A nanobody against a pentapeptide repeat protein

The surface covered by this nanobody lay in the loops of a pentapeptide repeat protein from Oscillatoriales, mostly toward the amino-terminal end of the sequence, which may represent a single domain. It combined aromatic and aliphatic side chains with polar residues and exposed backbone.

Target sequence: MKANGSKKSFFINLKGADLTNANLAGINLGKADLEHAIFEGANLQDADFSQVRNLRVSQIKQAVNWQSARYHQSLQQELGIANY

Starting nanobody: QVQLVESGGGSVQAGGSLRLSCAASGNTSNINILGWFRQAPGKEREGVAALIKKIGYAYYADSVKGRFTVSLDNAKNTVYLQMNSLKPEDTALYYCAATVSYPRGGSSPTGFTTYWGQGTQVTVSA

Folding the sequences together gives this model.
């Protein structure tokens, strides 16, 4: 049995977080895990989501001002805001 | 740099309460997220609660929701975890974590840094 346990950093867990209508303008959530987080009506103006984990297009498009936020390159292409 | 020191751990019987404290020092003005994690013997470390400082939003794992409350005392740079109705399965080493991030722009180096405390033990007996 190989005990290859990682002693590396852990990420802040925001899975399923209810961020409905939250003002997230300019926020940087680092490498937070946003799987299933709810962004309906949240303001993403100039937010930095380039390093977050498990964020999906369907979550982002429920927010407002989401086009101005920063995303990982692959997610930018899915969103139609390509920035090579 | 941010240093985090946890305290308040101990032993209690099931149904009891404990309040954990995490005192932050150093460059605390750019702390964006404050969180509590725990690790039980033989298990992976799991997130327990987090506070998004800008909006006051508190997130809780389903296993602790309704029993635990995270709060912040800005004057003391101290985040708390109030743990009520404790169960034996809450037994773990509890860690405080702070995510520090910088505004985008200029020569800002990047993203963020997460700082960790060394943990405080909580033991809940049946």
């Amino acid at each position: 049995m190989k005990a290859n346990g990682s002693k590396k950093s852990f990420f802040i867990n925001l899975k399923g977080a209810d961020l409905t209508n939250a003002n997230l303008a300019g926020i940087n959530l680092g490498k937070a895990d946003l799987e299933h987080a709810i962004f309906e009506g949240a303001n993403l103006q100039d937010a930095d989501f380039s390093q977050v984990r498990n964020l999906r297009v369907s979550q982002i498009k429920q927010a407002v001002n989401w086009q101005s936020a920063r995303y990982h390159q692959s997610l930018q292409q899915e969103l139609g805001i390509a920035n090579y | 740099q941010v240093q985090l020191v946890e305290s308040g751990g101990g032993s209690v019987q099931a149904g009891g309460s404990l309040r954990l404290s995490c005192a932050a020092s150093g460059n605390t003005s750019n702390i964006n997220i404050l969180g509590w994690f725990r690790q039980a013997p033989g298990k992976e470390r799991e997130g327990v609660a987090a506070l998004i400082k800008k909006i006051g939003y508190a997130y809780y794992a389903d296993s602790v929701k309704g029993r635990f409350t995270v709060s912040l005392d800005n004057a003391k740079n101290t985040v708390y975890l109030q743990m009520n109705s404790l169960k034996p399965e809450d037994t773990a080493l509890y860690y405080c974590a702070a995510t520090v991030s910088y505004p985008r722009g200029g020569s800002s180096p990047t993203g963020f840094t997460t700082y960790w405390g060394q943990g405080t033990q909580v033991t809940v007996s049946a």

All structures and effects described here were computed, not measured by experiment. Residues are numbered sequentially along each chain, not by an antibody convention.

At the outset, the binder's framework and CDR1 covered target Phe10, Phe11 and Ile12, CDR2 lay along the stretch from Asn13 to Ala25, and CDR3 reached from Asn28 to Gln51 and Arg70. Each variant was made from the running best, initially the starting design.

1. The Y57K mutation was predicted to help binding greatly. In CDR2, Tyr57 had rested against target Ala17, Asp18 and Leu19 and hydrogen-bonded to the Asp18 backbone, whereas Lys57 made no lasting contact. Binder Tyr59 left target Asn13 and took over the bond to Asp18, while the backbone of binder Gly47 gained a hydrogen bond to Asn13. The benefit probably came from this rearrangement more than from the lysine itself. The variant became the running best.

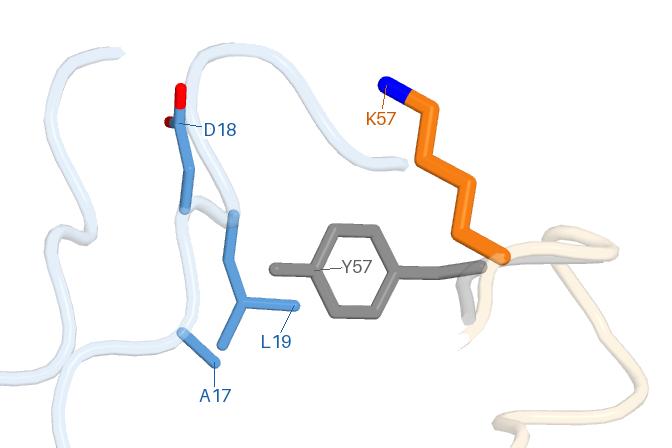
Y57K beside target Ala17, Asp18 and Leu19, with the old side chain gray, the new one orange and target residues blue. Throughout, dashed lines are the polar contacts of just the one model drawn; some don't hold up in repeat predictions, and the text doesn't count them.

2. Per the model, binding after T114E moved upward relative to the running best. Thr114 in CDR3 had no stable partner, and the glutamate just reached target Ser9, Phe10 and Lys31. A longer, negatively charged side chain may have suited the nearby hydroxyl and amine, although such light contacts left the cause uncertain. T114E was carried forward with Y57K.

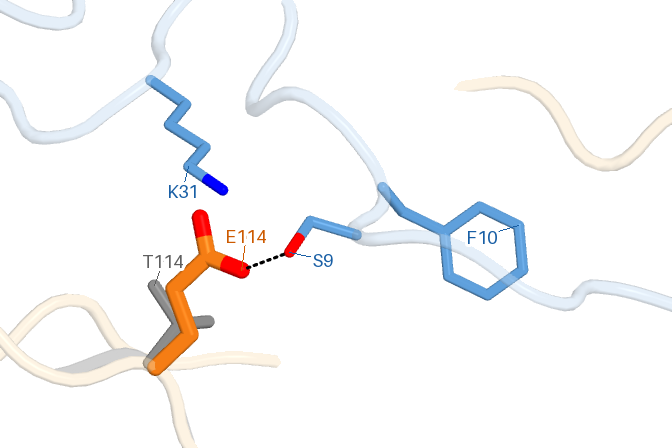
T114E with target Ser9, Phe10 and Lys31.

3. The predicted affinity of the variant carrying Y59Q and F112W decreased sharply. In CDR2, Gln59 kept target Leu14 and Ala17 but lost Asp18 and Leu19, bonding to the backbone of Lys15 instead. In CDR3, Trp112 retained the phenylalanine's contacts with target Asn28, Gly30 and Lys31 but not Gln51. Both positions thus lost packing partners, and neither mutation could be blamed alone. Both were discarded.

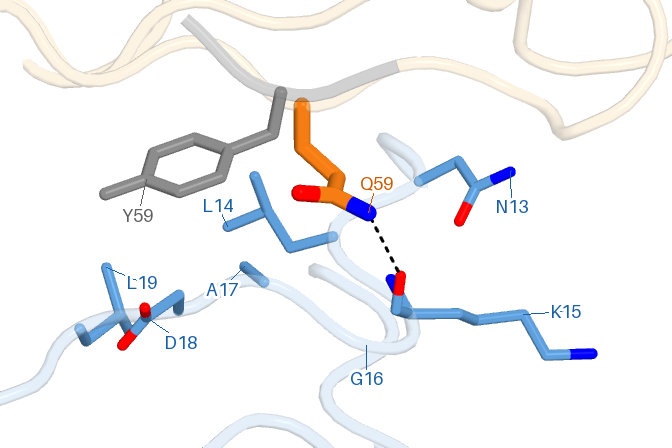
Y59Q with the target stretch from Asn13 to Leu19.

4. With R104S and F112Y, modelled binding deteriorated markedly versus the running best. Arg104 in CDR3 had formed a salt bridge with target Asp48 and a hydrogen bond with Ser50, while lying against Arg70 despite their like charges. The short, neutral serine kept none of this, and binder Tyr112 lost target Asn28 and Gln51. Either loss could have mattered, and the pair was dropped.

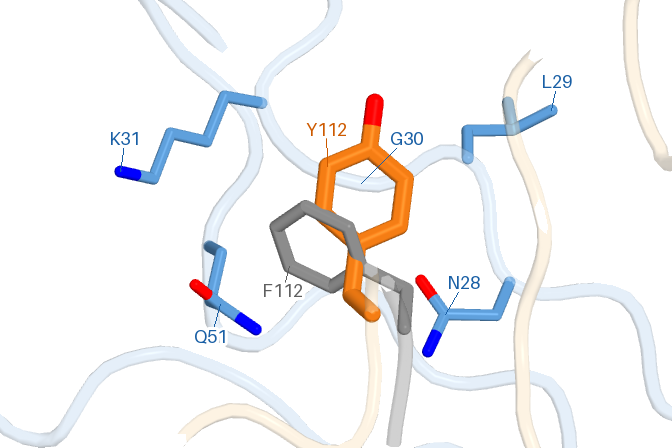
F112Y with target Asn28, Leu29, Gly30, Lys31 and Gln51.

5. What happened with P109Y was that predicted binding went down steeply. Pro109 in CDR3 had made no persistent contact, and the tyrosine found one with target Arg70. Binder Arg104, however, lost its bonds to target Asp48 and Ser50. The added ring, or the loss of proline's rigidity, may have displaced a more valuable interaction than it supplied. Proline was retained.

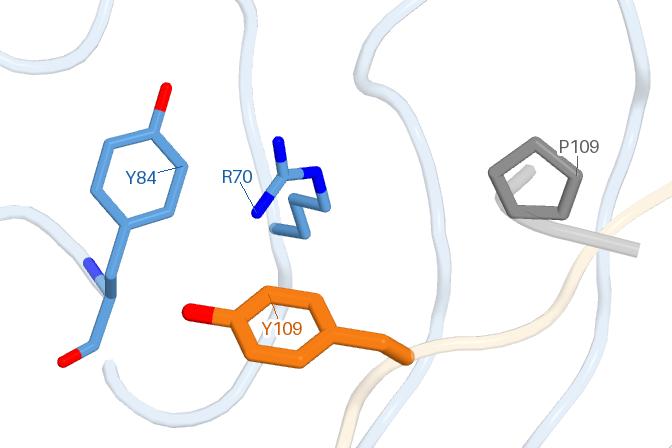
P109Y near target Arg70 and Tyr84, with the old binder laid onto the new pose.

6. The S108P mutation hurt computed binding severely and was set aside. Ser108 in CDR3 had no regular contact, and proline only grazed target Arg70. Hydrogen bonds were lost from binder Gly47, Arg104 and Thr110 to target Asn13, Ser50 and Asn28, respectively. Proline restricts the backbone and lacks an amide hydrogen, so it plausibly reshaped the loop.

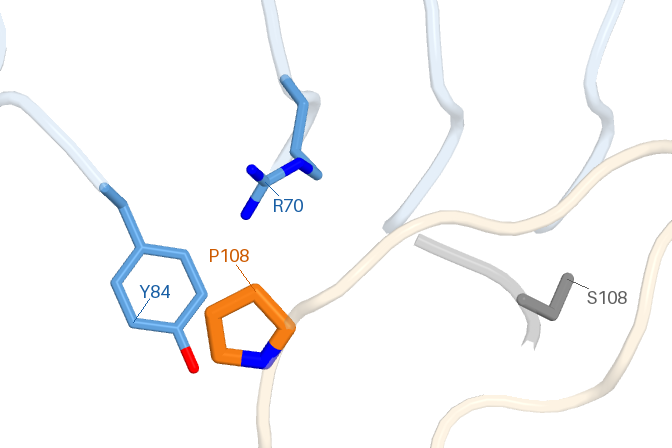
S108P near target Arg70 and Tyr84, with the old binder superimposed on the new pose.

7. In the model, binding after T110S moved downward. Thr110 in CDR3 had leaned on target Gln51 while its backbone bonded to Asn28. Serine gave up that packing, and its backbone bonded to Gln51 instead. Threonine's extra methyl group apparently helped position this part of the loop, and the running best kept it.

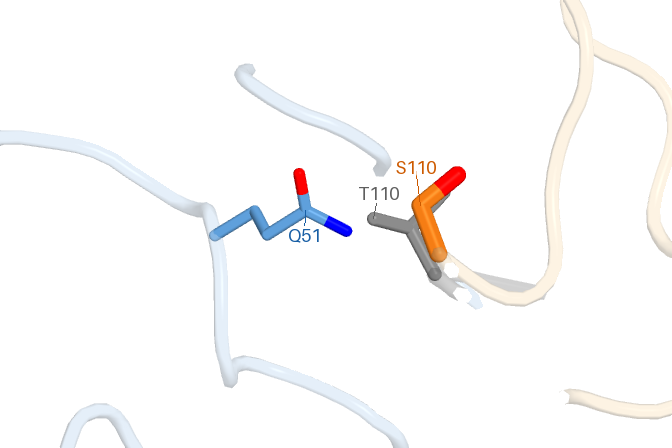
T110S with target Gln51.

8. The Y59V variant's expected affinity for the target decreased greatly. The CDR2 tyrosine had spanned target Leu14, Ala17, Asp18 and Leu19, but valine met only Ile12 and Leu14 and had no hydroxyl to offer the Asp18 backbone. The binder shifted, and new contacts with target Phe10 and Ile12 did not compensate. As with glutamine, the missing feature seemed to be a long ring with a polar tip. Tyr59 stayed.

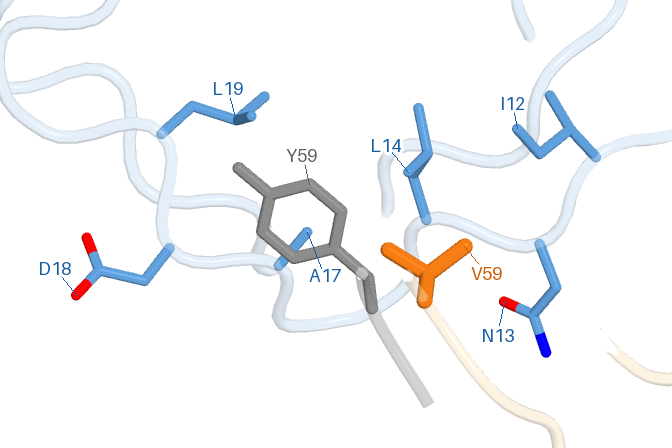
Y59V with target Ile12, Leu14, Ala17, Asp18 and Leu19.

9. With K54I, predicted binding deteriorated heavily, and the mutation was rejected. Lys54 in CDR2 had lain along target Asn23, Leu24 and Ile27 and hydrogen-bonded to the Ala25 backbone. An isoleucine side chain cannot make that bond, but the variant could not be placed reliably on the target, so any structural explanation remained tentative.

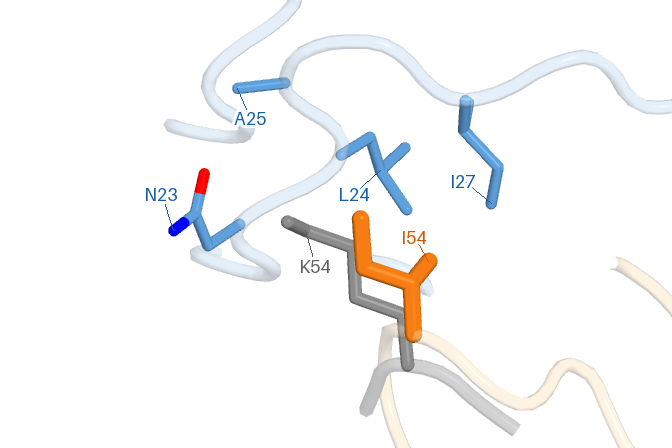
K54I with target Asn23, Leu24, Ala25 and Ile27.

10. The result of G111V was that computed binding went far down. The backbone of Gly111 in CDR3 had bonded to target Asn28, while valine held no contact. Binder Arg104 also lost its salt bridge to target Asp48. The loop may have depended on glycine's small size or unusual backbone freedom, and glycine was kept.

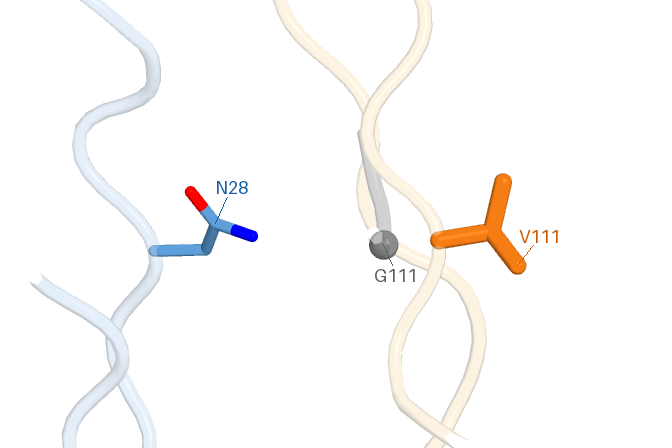
G111V with target Asn28.

11. The T99S mutation was predicted to hurt binding and was not adopted. Thr99 in CDR3 had brushed target Ile12, Asn28, Leu29 and Gly30, whereas serine skimmed only Asn28 and Gly30. The two lost partners were both aliphatic, suggesting that removing the methyl group left a hydrophobic space less well filled.

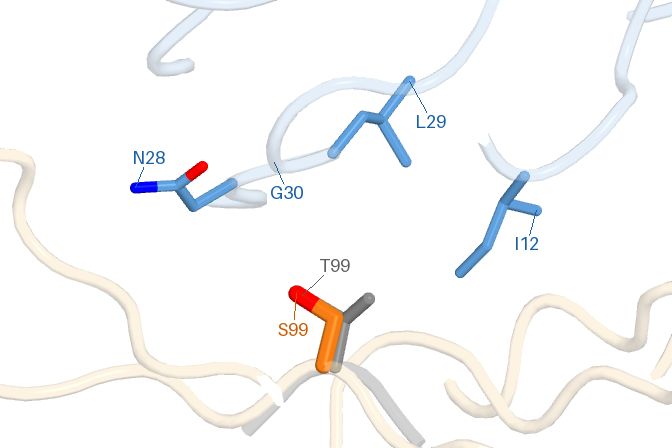
T99S with target Ile12, Asn28, Leu29 and Gly30.

12. Per the model, binding after R104Y and G111S moved steeply downward. Binder Tyr104 settled against target Asp46, abandoning the arginine's partners Asp48, Ser50 and Arg70. Binder Ser111 made only glancing contact with target Asn28, which lost its hydrogen bonds to the CDR3 backbone at positions 110 and 111. This variant could not separate the two effects, and neither mutation was kept.

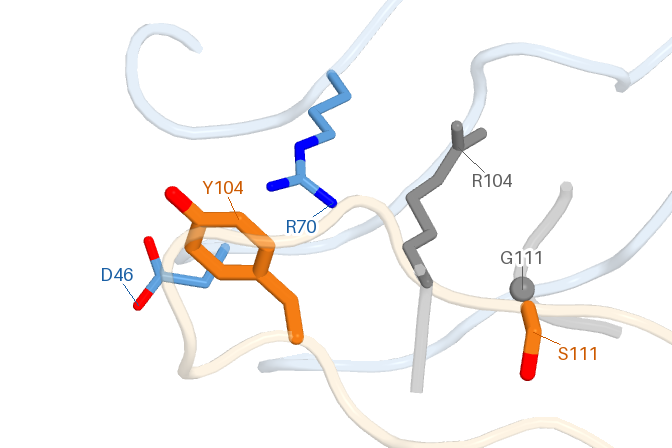
R104Y and G111S with target Asp46 and Arg70, the old binder overlaid on the new pose.

13. With R104Y alone, predicted affinity decreased sharply. Binder Tyr104 found no consistent partner, so the links to target Asp48 and Ser50 disappeared. Replacing the arginine was therefore costly even with binder Gly111 intact, and its polar bonds seemed to outweigh any repulsion from target Arg70. The running best was unchanged.

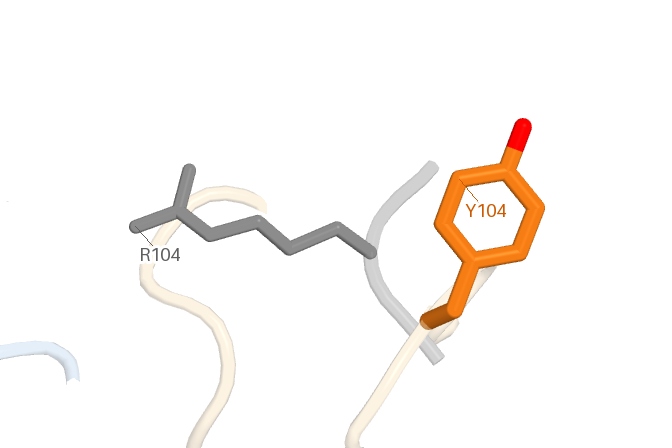
R104Y with the old binder laid onto the new pose and no target residue near enough to draw.

14. With K54N, modelled binding deteriorated greatly versus the running best. The shorter CDR2 side chain scarcely reached target Asn23 and Ile27 and lost both Leu24 and the bond to Ala25. Binder Tyr59 also let go of target Asp18. Together with K54I, this suggested a need for both length and a hydrogen-bond donor, which the retained lysine supplied.

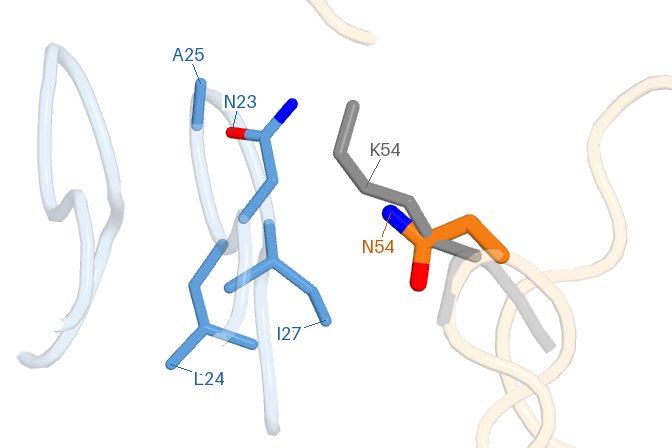
K54N with target Asn23, Leu24, Ala25 and Ile27.

15. What happened with I33V and T99V was that predicted binding went up. In CDR1, Val33 preserved the isoleucine's contacts with target Ile12 and Leu29. In CDR3, Val99 packed against target Phe10 and Ile12, where threonine had made only marginal contacts. Exchanging a hydroxyl for a methyl group plausibly suited this nonpolar patch, in keeping with T99S, although neither mutation was tested alone. Both entered the running best.

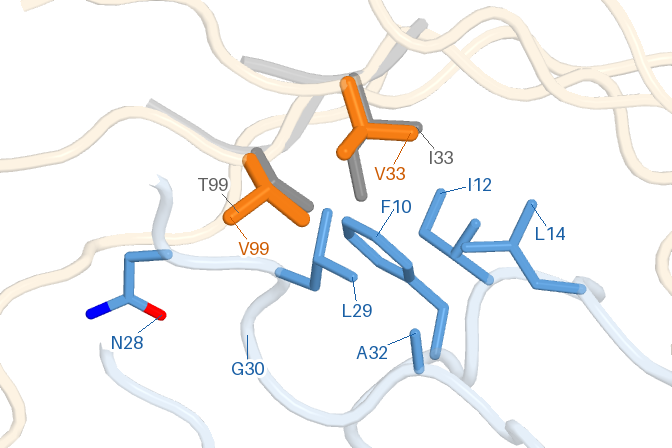
I33V and T99V with target residues including Phe10, Ile12, Leu14 and Leu29.

16. The F112N mutation hurt predicted binding badly. The CDR3 ring had covered target Asn28, Gly30, Lys31 and Gln51, and asparagine held none of them. The binder shifted, losing the bonds from its Arg104 to target Asp48 and Ser50 and from its Thr110 to target Asn28. Phenylalanine, which was retained, probably braced the surrounding loop.

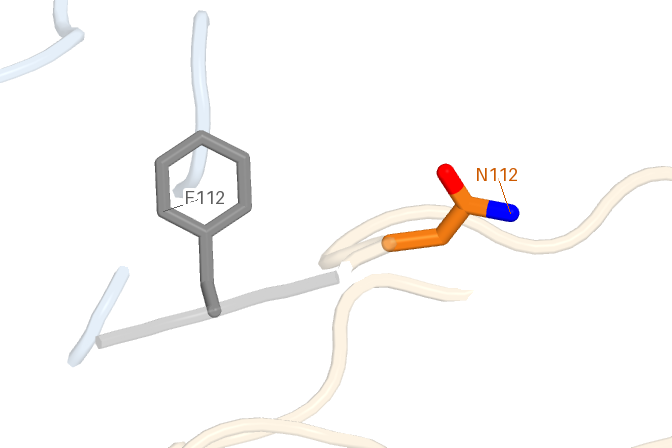
F112N with the old binder superimposed on the new pose and no target residue within drawing distance.

17. Computed binding after V33D and G111Y moved far downward. Binder Asp33 kept only faint contact with target Ile12 and Leu29, and binder Tyr111 lost the glycine's bond to target Asn28. The pose changed, and binder Tyr59 parted from target Asp18. A charge beside hydrophobic residues and bulk in place of glycine were both plausible causes. Neither mutation was carried forward.

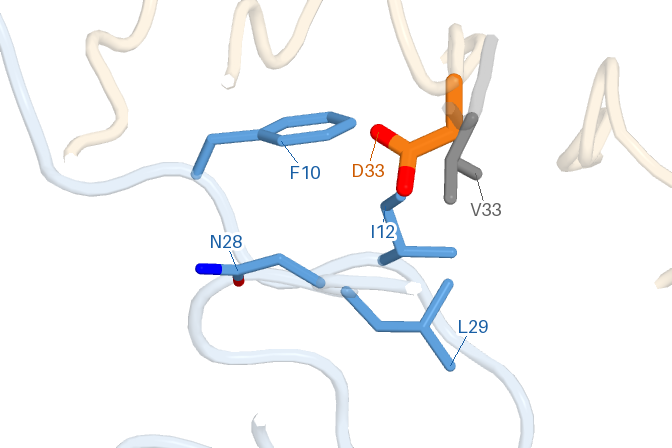
V33D with target Phe10, Ile12, Asn28 and Leu29.

The best design overall was variant 15, carrying I33V, Y57K, T99V and T114E. It was predicted to bind far better than the starting nanobody, and its interface was modelled with confidence.

Final sequence: QVQLVESGGGSVQAGGSLRLSCAASGNTSNINVLGWFRQAPGKEREGVAALIKKIGKAYYADSVKGRFTVSLDNAKNTVYLQMNSLKPEDTALYYCAAVVSYPRGGSSPTGFTEYWGQGTQVTVSA

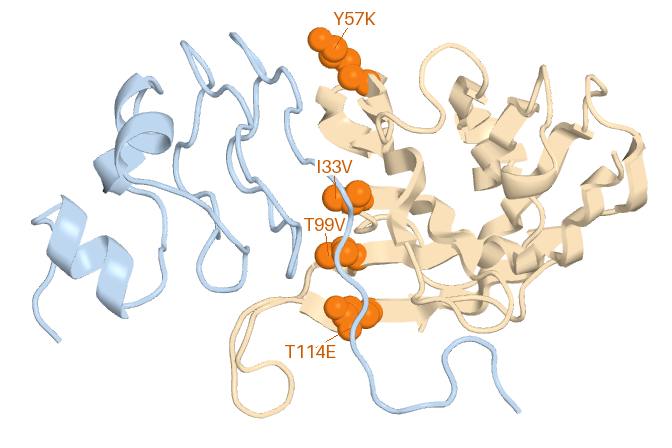
The final complex, with the target pale blue, the binder pale orange and side chains that differ from the start as orange spheres.

Taken together, the predictions favored nonpolar cover for target Phe10, Ile12 and Leu29, supplied by binder Val33, Phe37, Val99 and Trp116, with Glu114 nearby hydrogen-bonding to target Ser9. In CDR2 they favored long side chains able to pack and also reach the target backbone: Lys54 at Ala25 and Tyr59 at Asp18. Lysine was preferred to tyrosine at binder position 57, despite making less contact.

In CDR3, the predictions favored Arg104 for target Asp48 and Ser50, Thr110 and Gly111 for backbone bonds to target Asn28, and Phe112 over target Gly30, Lys31 and Gln51. They disfavored shorter side chains at binder positions 54, 59, 99, 110 and 112, loss of the arginine at 104, bulk at 111 and, less certainly, a charge at 33. They also argued against adding proline at 108 or replacing it with tyrosine at 109, where residues with little contact of their own appeared to hold the loop in shape.